Client: My target is a thioredoxin-dependent peroxiredoxin from a flowering plant: MQPDAKVNYPIISDPNREIIKQLNMVDPDEKDSTGNLPSRALHIVGPDKKIKLSFLYPSTTGRNMDEVLRVIESLQKTSKFKVATPANWKPGKKVVISPDVTNEQAEEMFPQGFVTKDLPSKKEYLRFVKV

My starting design is this nanobody: QVQLVETGGGLVQAGGSLRLSCVASGGDFILLNSGWFRQAPGKERDFVAGITSSNNILYYQDSVKGRFTISRDNAKNTVYLQMNSLKPEDTAVYYCKALYRLPSNPSKLNKVWGRGTLVTVSS

In silico complex, binder last:
Amino acid sequence: MQPDAKVNYPIISDPNREIIKQLNMVDPDEKDSTGNLPSRALHIVGPDKKIKLSFLYPSTTGRNMDEVLRVIESLQKTSKFKVATPANWKPGKKVVISPDVTNEQAEEMFPQGFVTKDLPSKKEYLRFVKV
Amino acid sequence: QVQLVETGGGLVQAGGSLRLSCVASGGDFILLNSGWFRQAPGKERDFVAGITSSNNILYYQDSVKGRFTISRDNAKNTVYLQMNSLKPEDTAVYYCKALYRLPSNPSKLNKVWGRGTLVTVSS
Repeated sequence: MQPDAKVNYPIISDPNREIIKQLNMVDPDEKDSTGNLPSRALHIVGPDKKIKLSFLYPSTTGRNMDEVLRVIESLQKTSKFKVATPANWKPGKKVVISPDVTNEQAEEMFPQGFVTKDLPSKKEYLRFVKV
Repeated sequence: QVQLVETGGGLVQAGGSLRLSCVASGGDFILLNSGWFRQAPGKERDFVAGITSSNNILYYQDSVKGRFTISRDNAKNTVYLQMNSLKPEDTAVYYCKALYRLPSNPSKLNKVWGRGTLVTVSS
């Protein structure tokens, strides 16, 4: 039996936005230029049965399933470690260590080490790690 | 004075398997997050797989996903790398790295590398 335990994030399709309307998360009167509701919803649910992320696209914009998988991987990694995926992140790329984690804590968490990059102000920095 | 000793390397034909072991020893210590690295001739040392002290997977390099499995036995202070479906490009010296703390100085985080074990995969 493999010891690799990943957090499962079920996907709930919400094509008529019934779940979002029940959660009061959209303007019920919003319509597109043709008088139709402008979006389809897809919800990603955590193990606590709460919605962690929702996609809300106009009906004229098809869903990118690679993006859905990318987001699921981001949720899995950020739930396991105190990290965030940076803008334009793709699976396999480095992630950013949370500011709440001290350098000593980060060294303990990540035997692979991490790379520090100073931001332009020199008062802040980002720390990148492979996970 | 914690030392890591890697064993299990050797010559294997492509498609074969090897299991590497990294045994930590040297007094009273607490072994923490650990990982396997490899260095092919003429290349820099590369991070292959990592595992937390609580047996959670930190990382697998894309080229080894599905073929290699990192694991540990904390009772034996040992970290393993099961390598299946080996390819000639897996040929390298494999190094174990571990973090540890001493009960006598629990505030200090220590780091240690093993000496490495050679894996040669022939075509």

How does it sit on the target?

Consultant: All the structures and outcomes here are computed, not measured. With each chain numbered sequentially, rather than by an antibody scheme, the binder covers a target helix carrying Glu107, Glu108 and Met109, and the following loop of Phe110, Pro111 and Gln112. CDR1 hydrogen-bonds to the helix backbone, CDR3 forms salt bridges with its glutamates, and CDR2 reaches target Phe81, Lys130 and Val131. The framework's Phe37 and Phe47 rest against target Gln112. This is our working design, the reference for each candidate until one improves on it.

Client: In CDR1, Asn33 hydrogen-bonds to the backbone of target Glu108 and Met109 and rests on Pro111, which binder Ser34 grazes. How would you categorise N33I+S34V: affinity-enhancing, affinity-reducing or affinity-neutral?

Consultant: Affinity-reducing, by prediction, with no reliable pose. Isoleucine's side chain cannot make those hydrogen bonds, a plausible cause, though either swap could contribute.

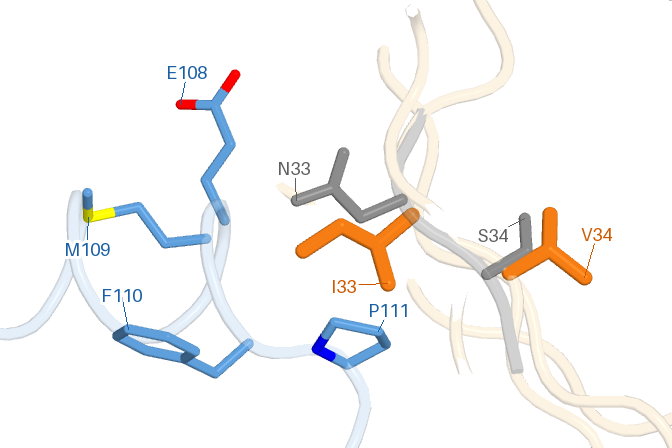
N33I+S34V overlaid on the earlier pose, with old side chains gray, new ones orange and target Glu108 to Pro111 blue. Only one of the repeated predictions is pictured each time, with dashes for its possible hydrogen bonds; a bond that most other predictions lack is treated as absent in the text.

Client: Pro106 in CDR3 has no lasting target contact. Say whether P106L hurts or helps.

Consultant: It is predicted to hurt, and the binder's placement becomes uncertain. Contacts don't explain this; perhaps proline's rigid ring holds the loop in shape.

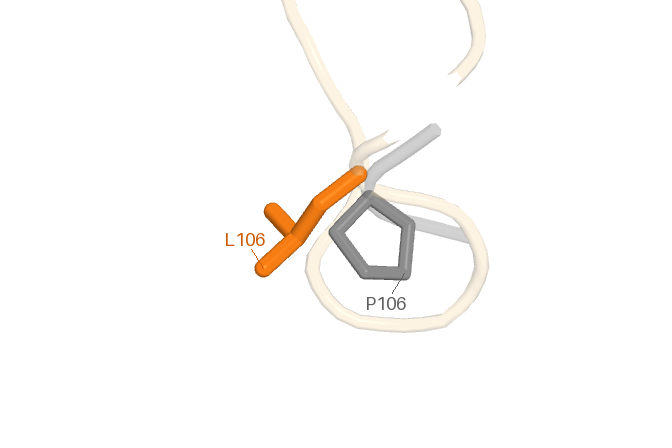
P106L overlaid on the earlier pose, with no target residue near enough to draw.

Client: Binder Ser34 grazes target Pro111, whose backbone accepts a hydrogen bond from Lys97 in CDR3. Judge S34F+K97Y: does binding drop?

Consultant: Yes, predicted binding drops, and no clear pose emerges. Two new aromatic rings may crowd the site, or the lysine's bond may be missed.

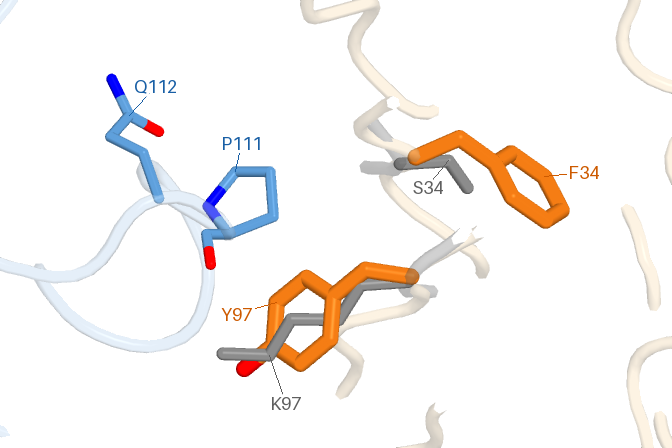
S34F+K97Y on the earlier pose, beside target Pro111 and Gln112.

Client: Leu109 in CDR3 lies against target Glu107 and Glu108. Would the nanobody bind better or worse after L109E?

Consultant: Worse, the prediction suggests, with no dependable placement. A negative charge beside two glutamates is probably repelled, and the leucine's packing may also be lost.

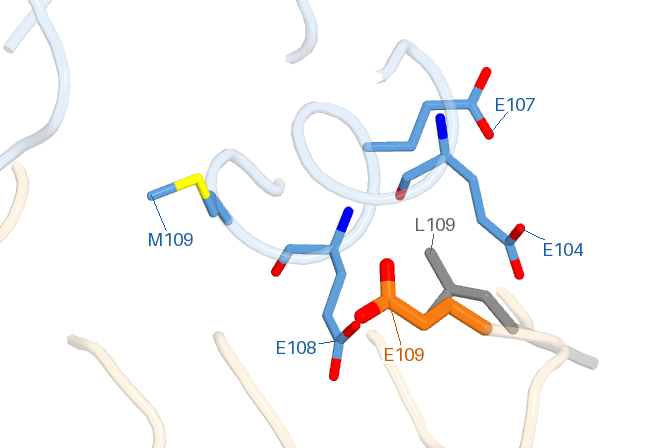
L109E on the earlier pose, near target Glu104, Glu107 and Glu108.

Client: In CDR3, Leu99 touches target Glu108 and Pro111, while binder Lys111 forms a salt bridge with target Glu107. Is L99Y+K111R worth synthesizing for tighter binding?

Consultant: No, it is expected to bind worse, and its pose is unresolved. Arginine keeps the positive charge, so bulk or geometry at either position seems the likelier problem.

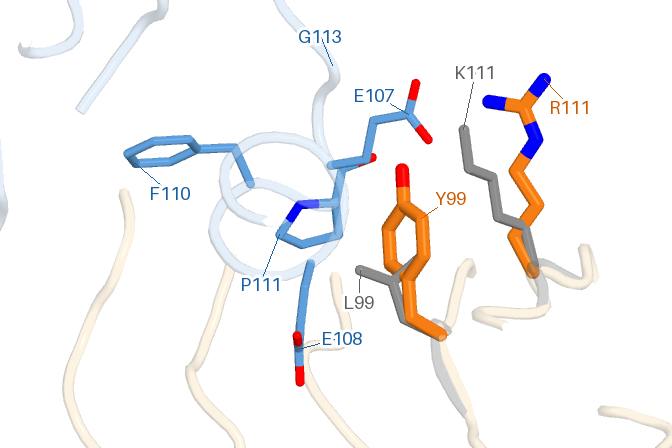
L99Y+K111R on the earlier pose, with target Glu107, Glu108 and Pro111.

Client: In CDR2, Thr52 makes no consistent contact, and Leu58 nestles against target Phe81, Phe110 and Pro111. Does T52F+L58V improve binding, or is it a liability?

Consultant: It's a predicted liability, without a trustworthy pose. Valine may fall short of that hydrophobic patch, or phenylalanine may not fit.

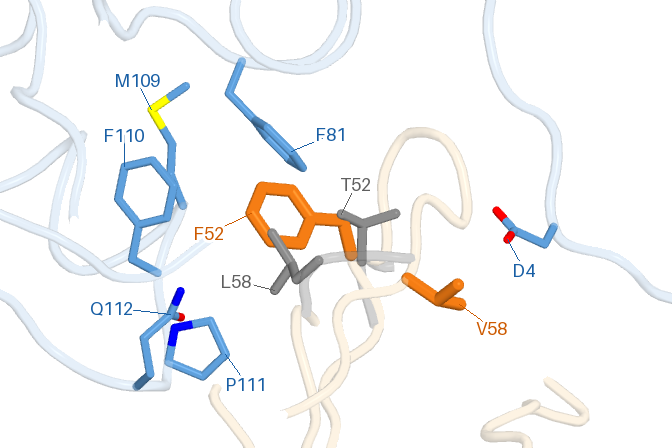
T52F+L58V on the earlier pose, facing target Phe81, Phe110 and Pro111.

Client: Back to binder Leu109, against target Glu107 and Glu108. How would you categorise L109M?

Consultant: As affinity-reducing in the model, which cannot place it reliably. Methionine is uncharged, so repulsion cannot explain both losses here. Side-chain shape or flexibility may matter too.

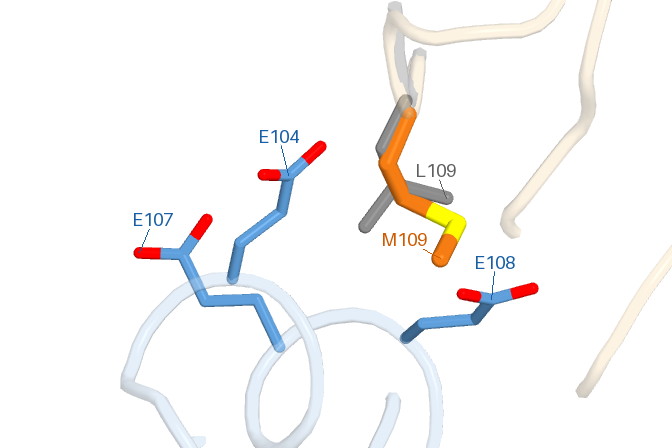
L109M on the earlier pose, near target Glu104, Glu107 and Glu108.

Client: Binder Asn33 bonds to the target's helix backbone, while Thr52 in CDR2 lacks a steady partner. Does N33F+T52L hurt or help?

Consultant: It hurts predicted binding and leaves the pose in doubt. Losing the asparagine's hydrogen bonds is again a plausible cause, though both swaps also add bulk.

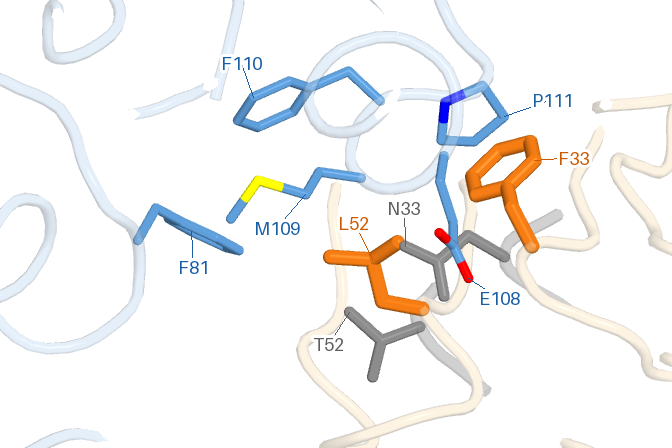
N33F+T52L on the earlier pose, with target Phe81 and Glu108 to Pro111.

Client: Tyr59 in CDR2 leans on target Lys130 and Val131, and binder Leu99 on target Glu108 and Pro111. Does binding drop with Y59D+L99I?

Consultant: Yes, it is predicted to drop, with no convincing pose. Aspartate removes a broad packing surface, and isoleucine branches nearer the backbone; either might disturb the fit.

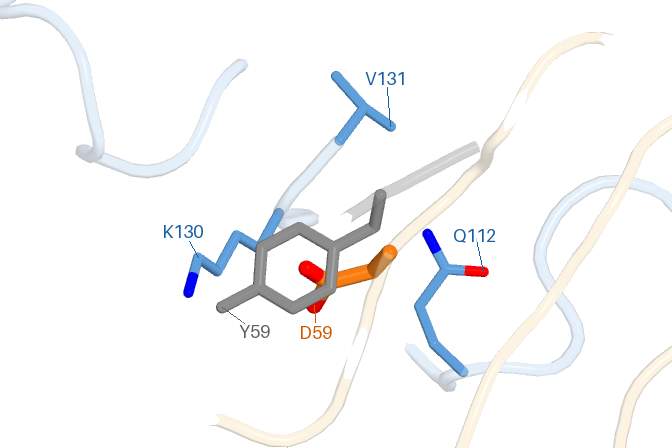
Y59D beside target Gln112, Lys130 and Val131.

Client: Ile57 in CDR2 touches target Asp4, and its backbone hydrogen-bonds to target Lys80. Binder Leu109 still lies on target Glu107 and Glu108. Better or worse after I57T+L109F?

Consultant: Far better, by prediction, so this becomes the working design. The pose shifts: binder Thr57 brushes target Phe81, and binder Phe109 lies against target Glu104. Binder Asn33 trades its bond to target Met109 for one to the Glu107 backbone, while binder Thr52 gains contact with target Met109 and Pro111.

Binder Phe37 leaves target Gln112, and binder Leu58 leaves target Phe81, where Tyr59 of CDR2 now sits. Phenylalanine's flat ring may suit the glutamate's carbon stem, and the smaller threonine may let CDR2 resettle, but neither swap can be credited alone.

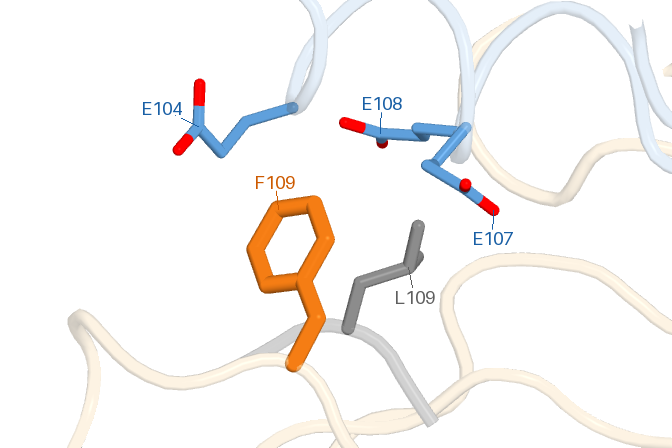
L109F with target Glu104, Glu107 and Glu108.

Client: Binder Leu58 now only skims target Asp4. Is L58N worth making for tighter binding?

Consultant: No, it is expected to bind worse. The asparagine finds no steady partner. So faint a lost contact hardly explains that; leucine may help support CDR2's shape.

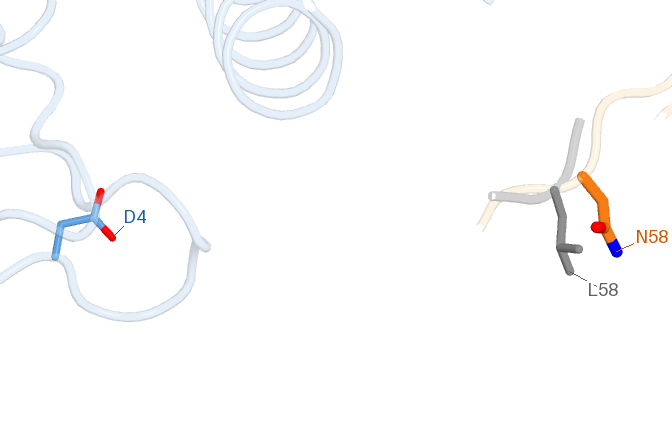
L58N near target Asp4.

Client: Binder Thr52 touches target Met109 and Pro111. Binder Tyr59 covers target Phe81, Phe110, Pro111 and Gln112, and hydrogen-bonds to the Met109 backbone. Is T52N+Y59K an improvement or a liability?

Consultant: A large predicted liability, with no credible pose. Lysine would put a charge where a ring covered a mostly hydrophobic patch, and the more polar asparagine may also fit poorly.

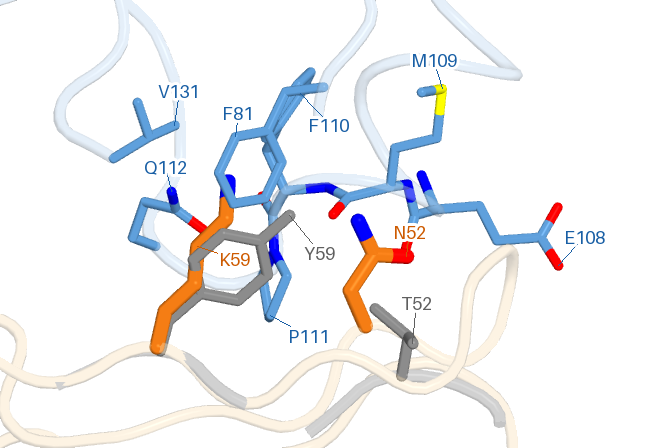
T52N+Y59K on the earlier pose, with target Phe81 and Met109 to Gln112.

Client: Take binder Tyr59 alone, on that same patch. How would you categorise Y59D?

Consultant: Strongly affinity-reducing in the prediction, and the placement is uncertain. This isolates the tyrosine: aspartate probably can neither cover the patch nor reach the backbone, and burying its charge would be costly.

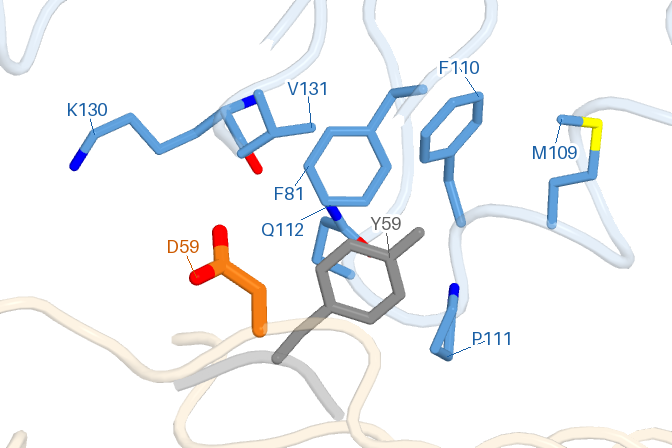
Y59D on the earlier pose, with target Phe81, Met109, Phe110 and Pro111.

Client: Ser54 in CDR2 just reaches target Glu108, and binder Leu99 rests on target Glu107 and Glu108. Does S54R+L99S hurt or help?

Consultant: Neither; predicted binding is about the same, and the swaps aren't kept. Binder Arg54 forms a salt bridge with target Glu108, binder Ser99 has no stable contact, and binder Phe109 gains target Glu107. Gains and losses may cancel.

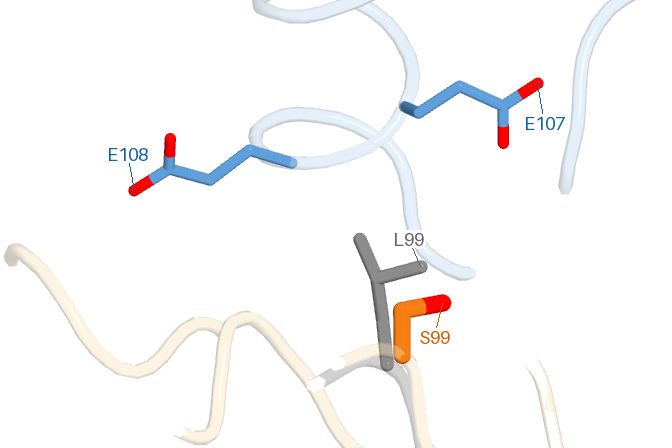
L99S beside target Glu107 and Glu108.

Client: Judge L58Y, where the binder's leucine only skims target Asp4. Does binding drop?

Consultant: Yes, predicted binding drops sharply, leaving no reliable pose. That light contact offers little explanation. With asparagine also disfavored, the loop may depend on leucine's size and nonpolar shape.

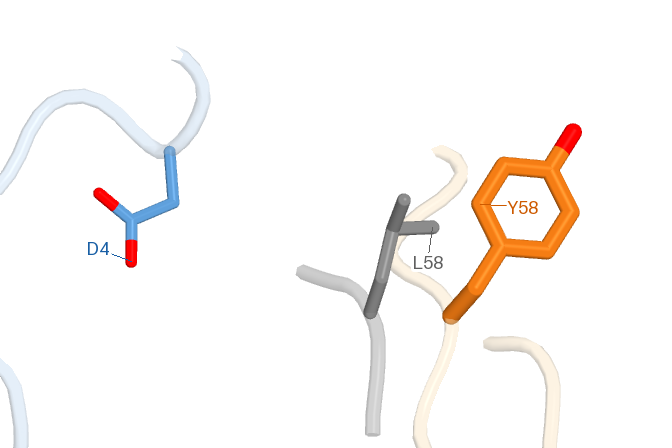
L58Y near target Asp4.

Client: Binder Asn33 bonds to the backbone of target Glu107 and Glu108 and touches Pro111; binder Lys111 pairs with target Glu107. Better or worse after N33L+K111Y?

Consultant: Far worse, the model suggests, and it finds no clear placement. The candidate gives up both the hydrogen-bonding amide and the salt bridge's positive charge, so either loss could be responsible.

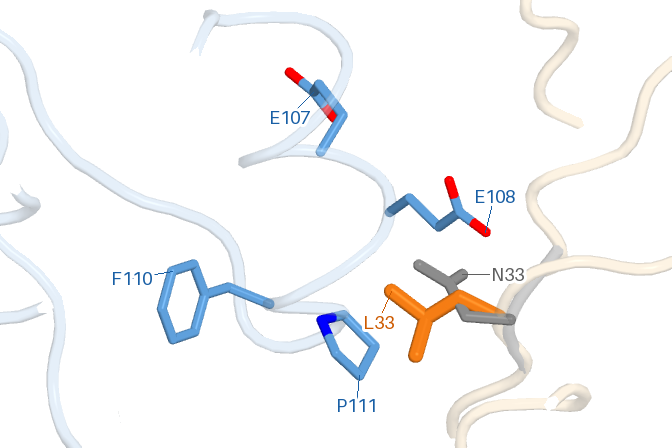
N33L on the earlier pose, with target Glu107, Glu108, Phe110 and Pro111.

Client: Binder Thr52 sits against target Met109 and Pro111. Is T52V worth synthesizing for tighter binding?

Consultant: Yes, likely worth it: predicted binding improves, and this becomes the working design. Valine keeps both contacts, while binder Phe47 gains target Pro111 and binder Tyr59 gains target Val131. Replacing a hydroxyl with a methyl probably suits these nonpolar neighbors while adding little bulk.

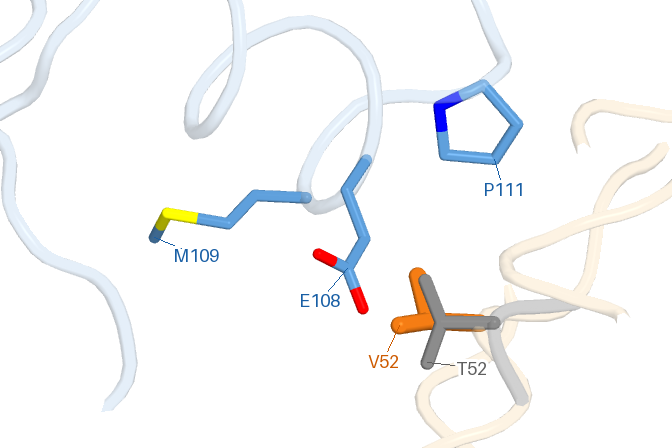
T52V with target Glu108, Met109 and Pro111.

Client: Binder Asn33 still holds the backbone of target Glu107 and Glu108 and touches Pro111. Does N33L alone improve binding, or is it a liability?

Consultant: It's a severe predicted liability, with no dependable pose. Leucine is similar in size but its side chain cannot donate hydrogen bonds, which suggests those bonds anchor the binder.

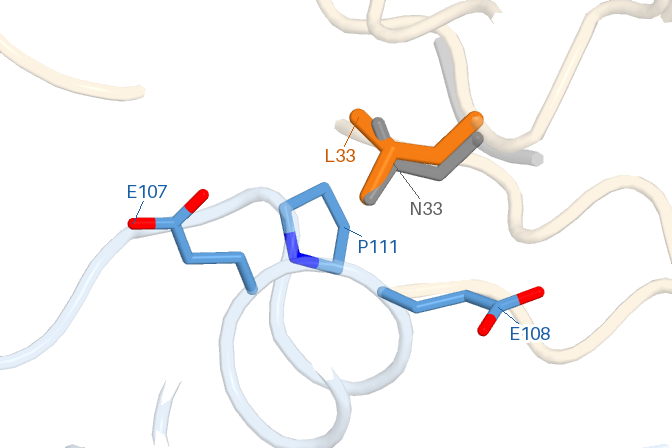
N33L with target Glu107, Glu108 and Pro111.

Client: Which design comes out best overall?

Consultant: The one carrying T52V+I57T+L109F. It is predicted to bind far better than the start, with a confidently modelled interface: QVQLVETGGGLVQAGGSLRLSCVASGGDFILLNSGWFRQAPGKERDFVAGIVSSNNTLYYQDSVKGRFTISRDNAKNTVYLQMNSLKPEDTAVYYCKALYRLPSNPSKFNKVWGRGTLVTVSS

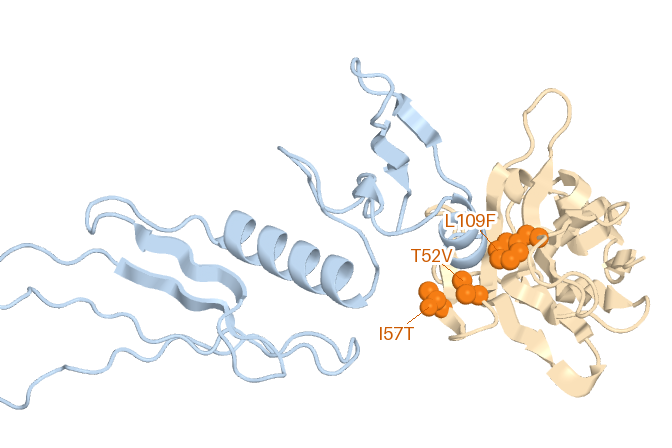
The whole final complex, with the target pale blue, the binder pale orange and side chains that differ from the start as orange spheres.

Client: What does this target want from a binder?

Consultant: The predictions favor hydrogen bonds to the end of its helix, surrounded by close packing. Keep binder Asn33, whose amide meets the backbone of target Glu107 and Glu108. Keep binder Tyr59 too, which bonds to the target's Met109 backbone and covers the patch around Phe81, Phe110 and Pro111. At binder position 52, a small nonpolar valine is favored against target Met109 and Pro111.

Binder Thr57 and Phe109, against target Phe81 and Glu104 respectively, are favored as a pair. The modelled interface also has binder Leu32 and Leu99 on the helix, framework Phe47 on the following loop, and salt bridges from binder Lys111 to target Glu107 and binder Asp62 to target Lys130, though no candidate isolates their contributions.

In the binder, the predictions argue against hydrophobic replacements for Asn33, charges in place of Tyr59, and glutamate or methionine at position 109. They also favor retaining Leu58 and Pro106, since even a residue with little target contact can be costly to swap.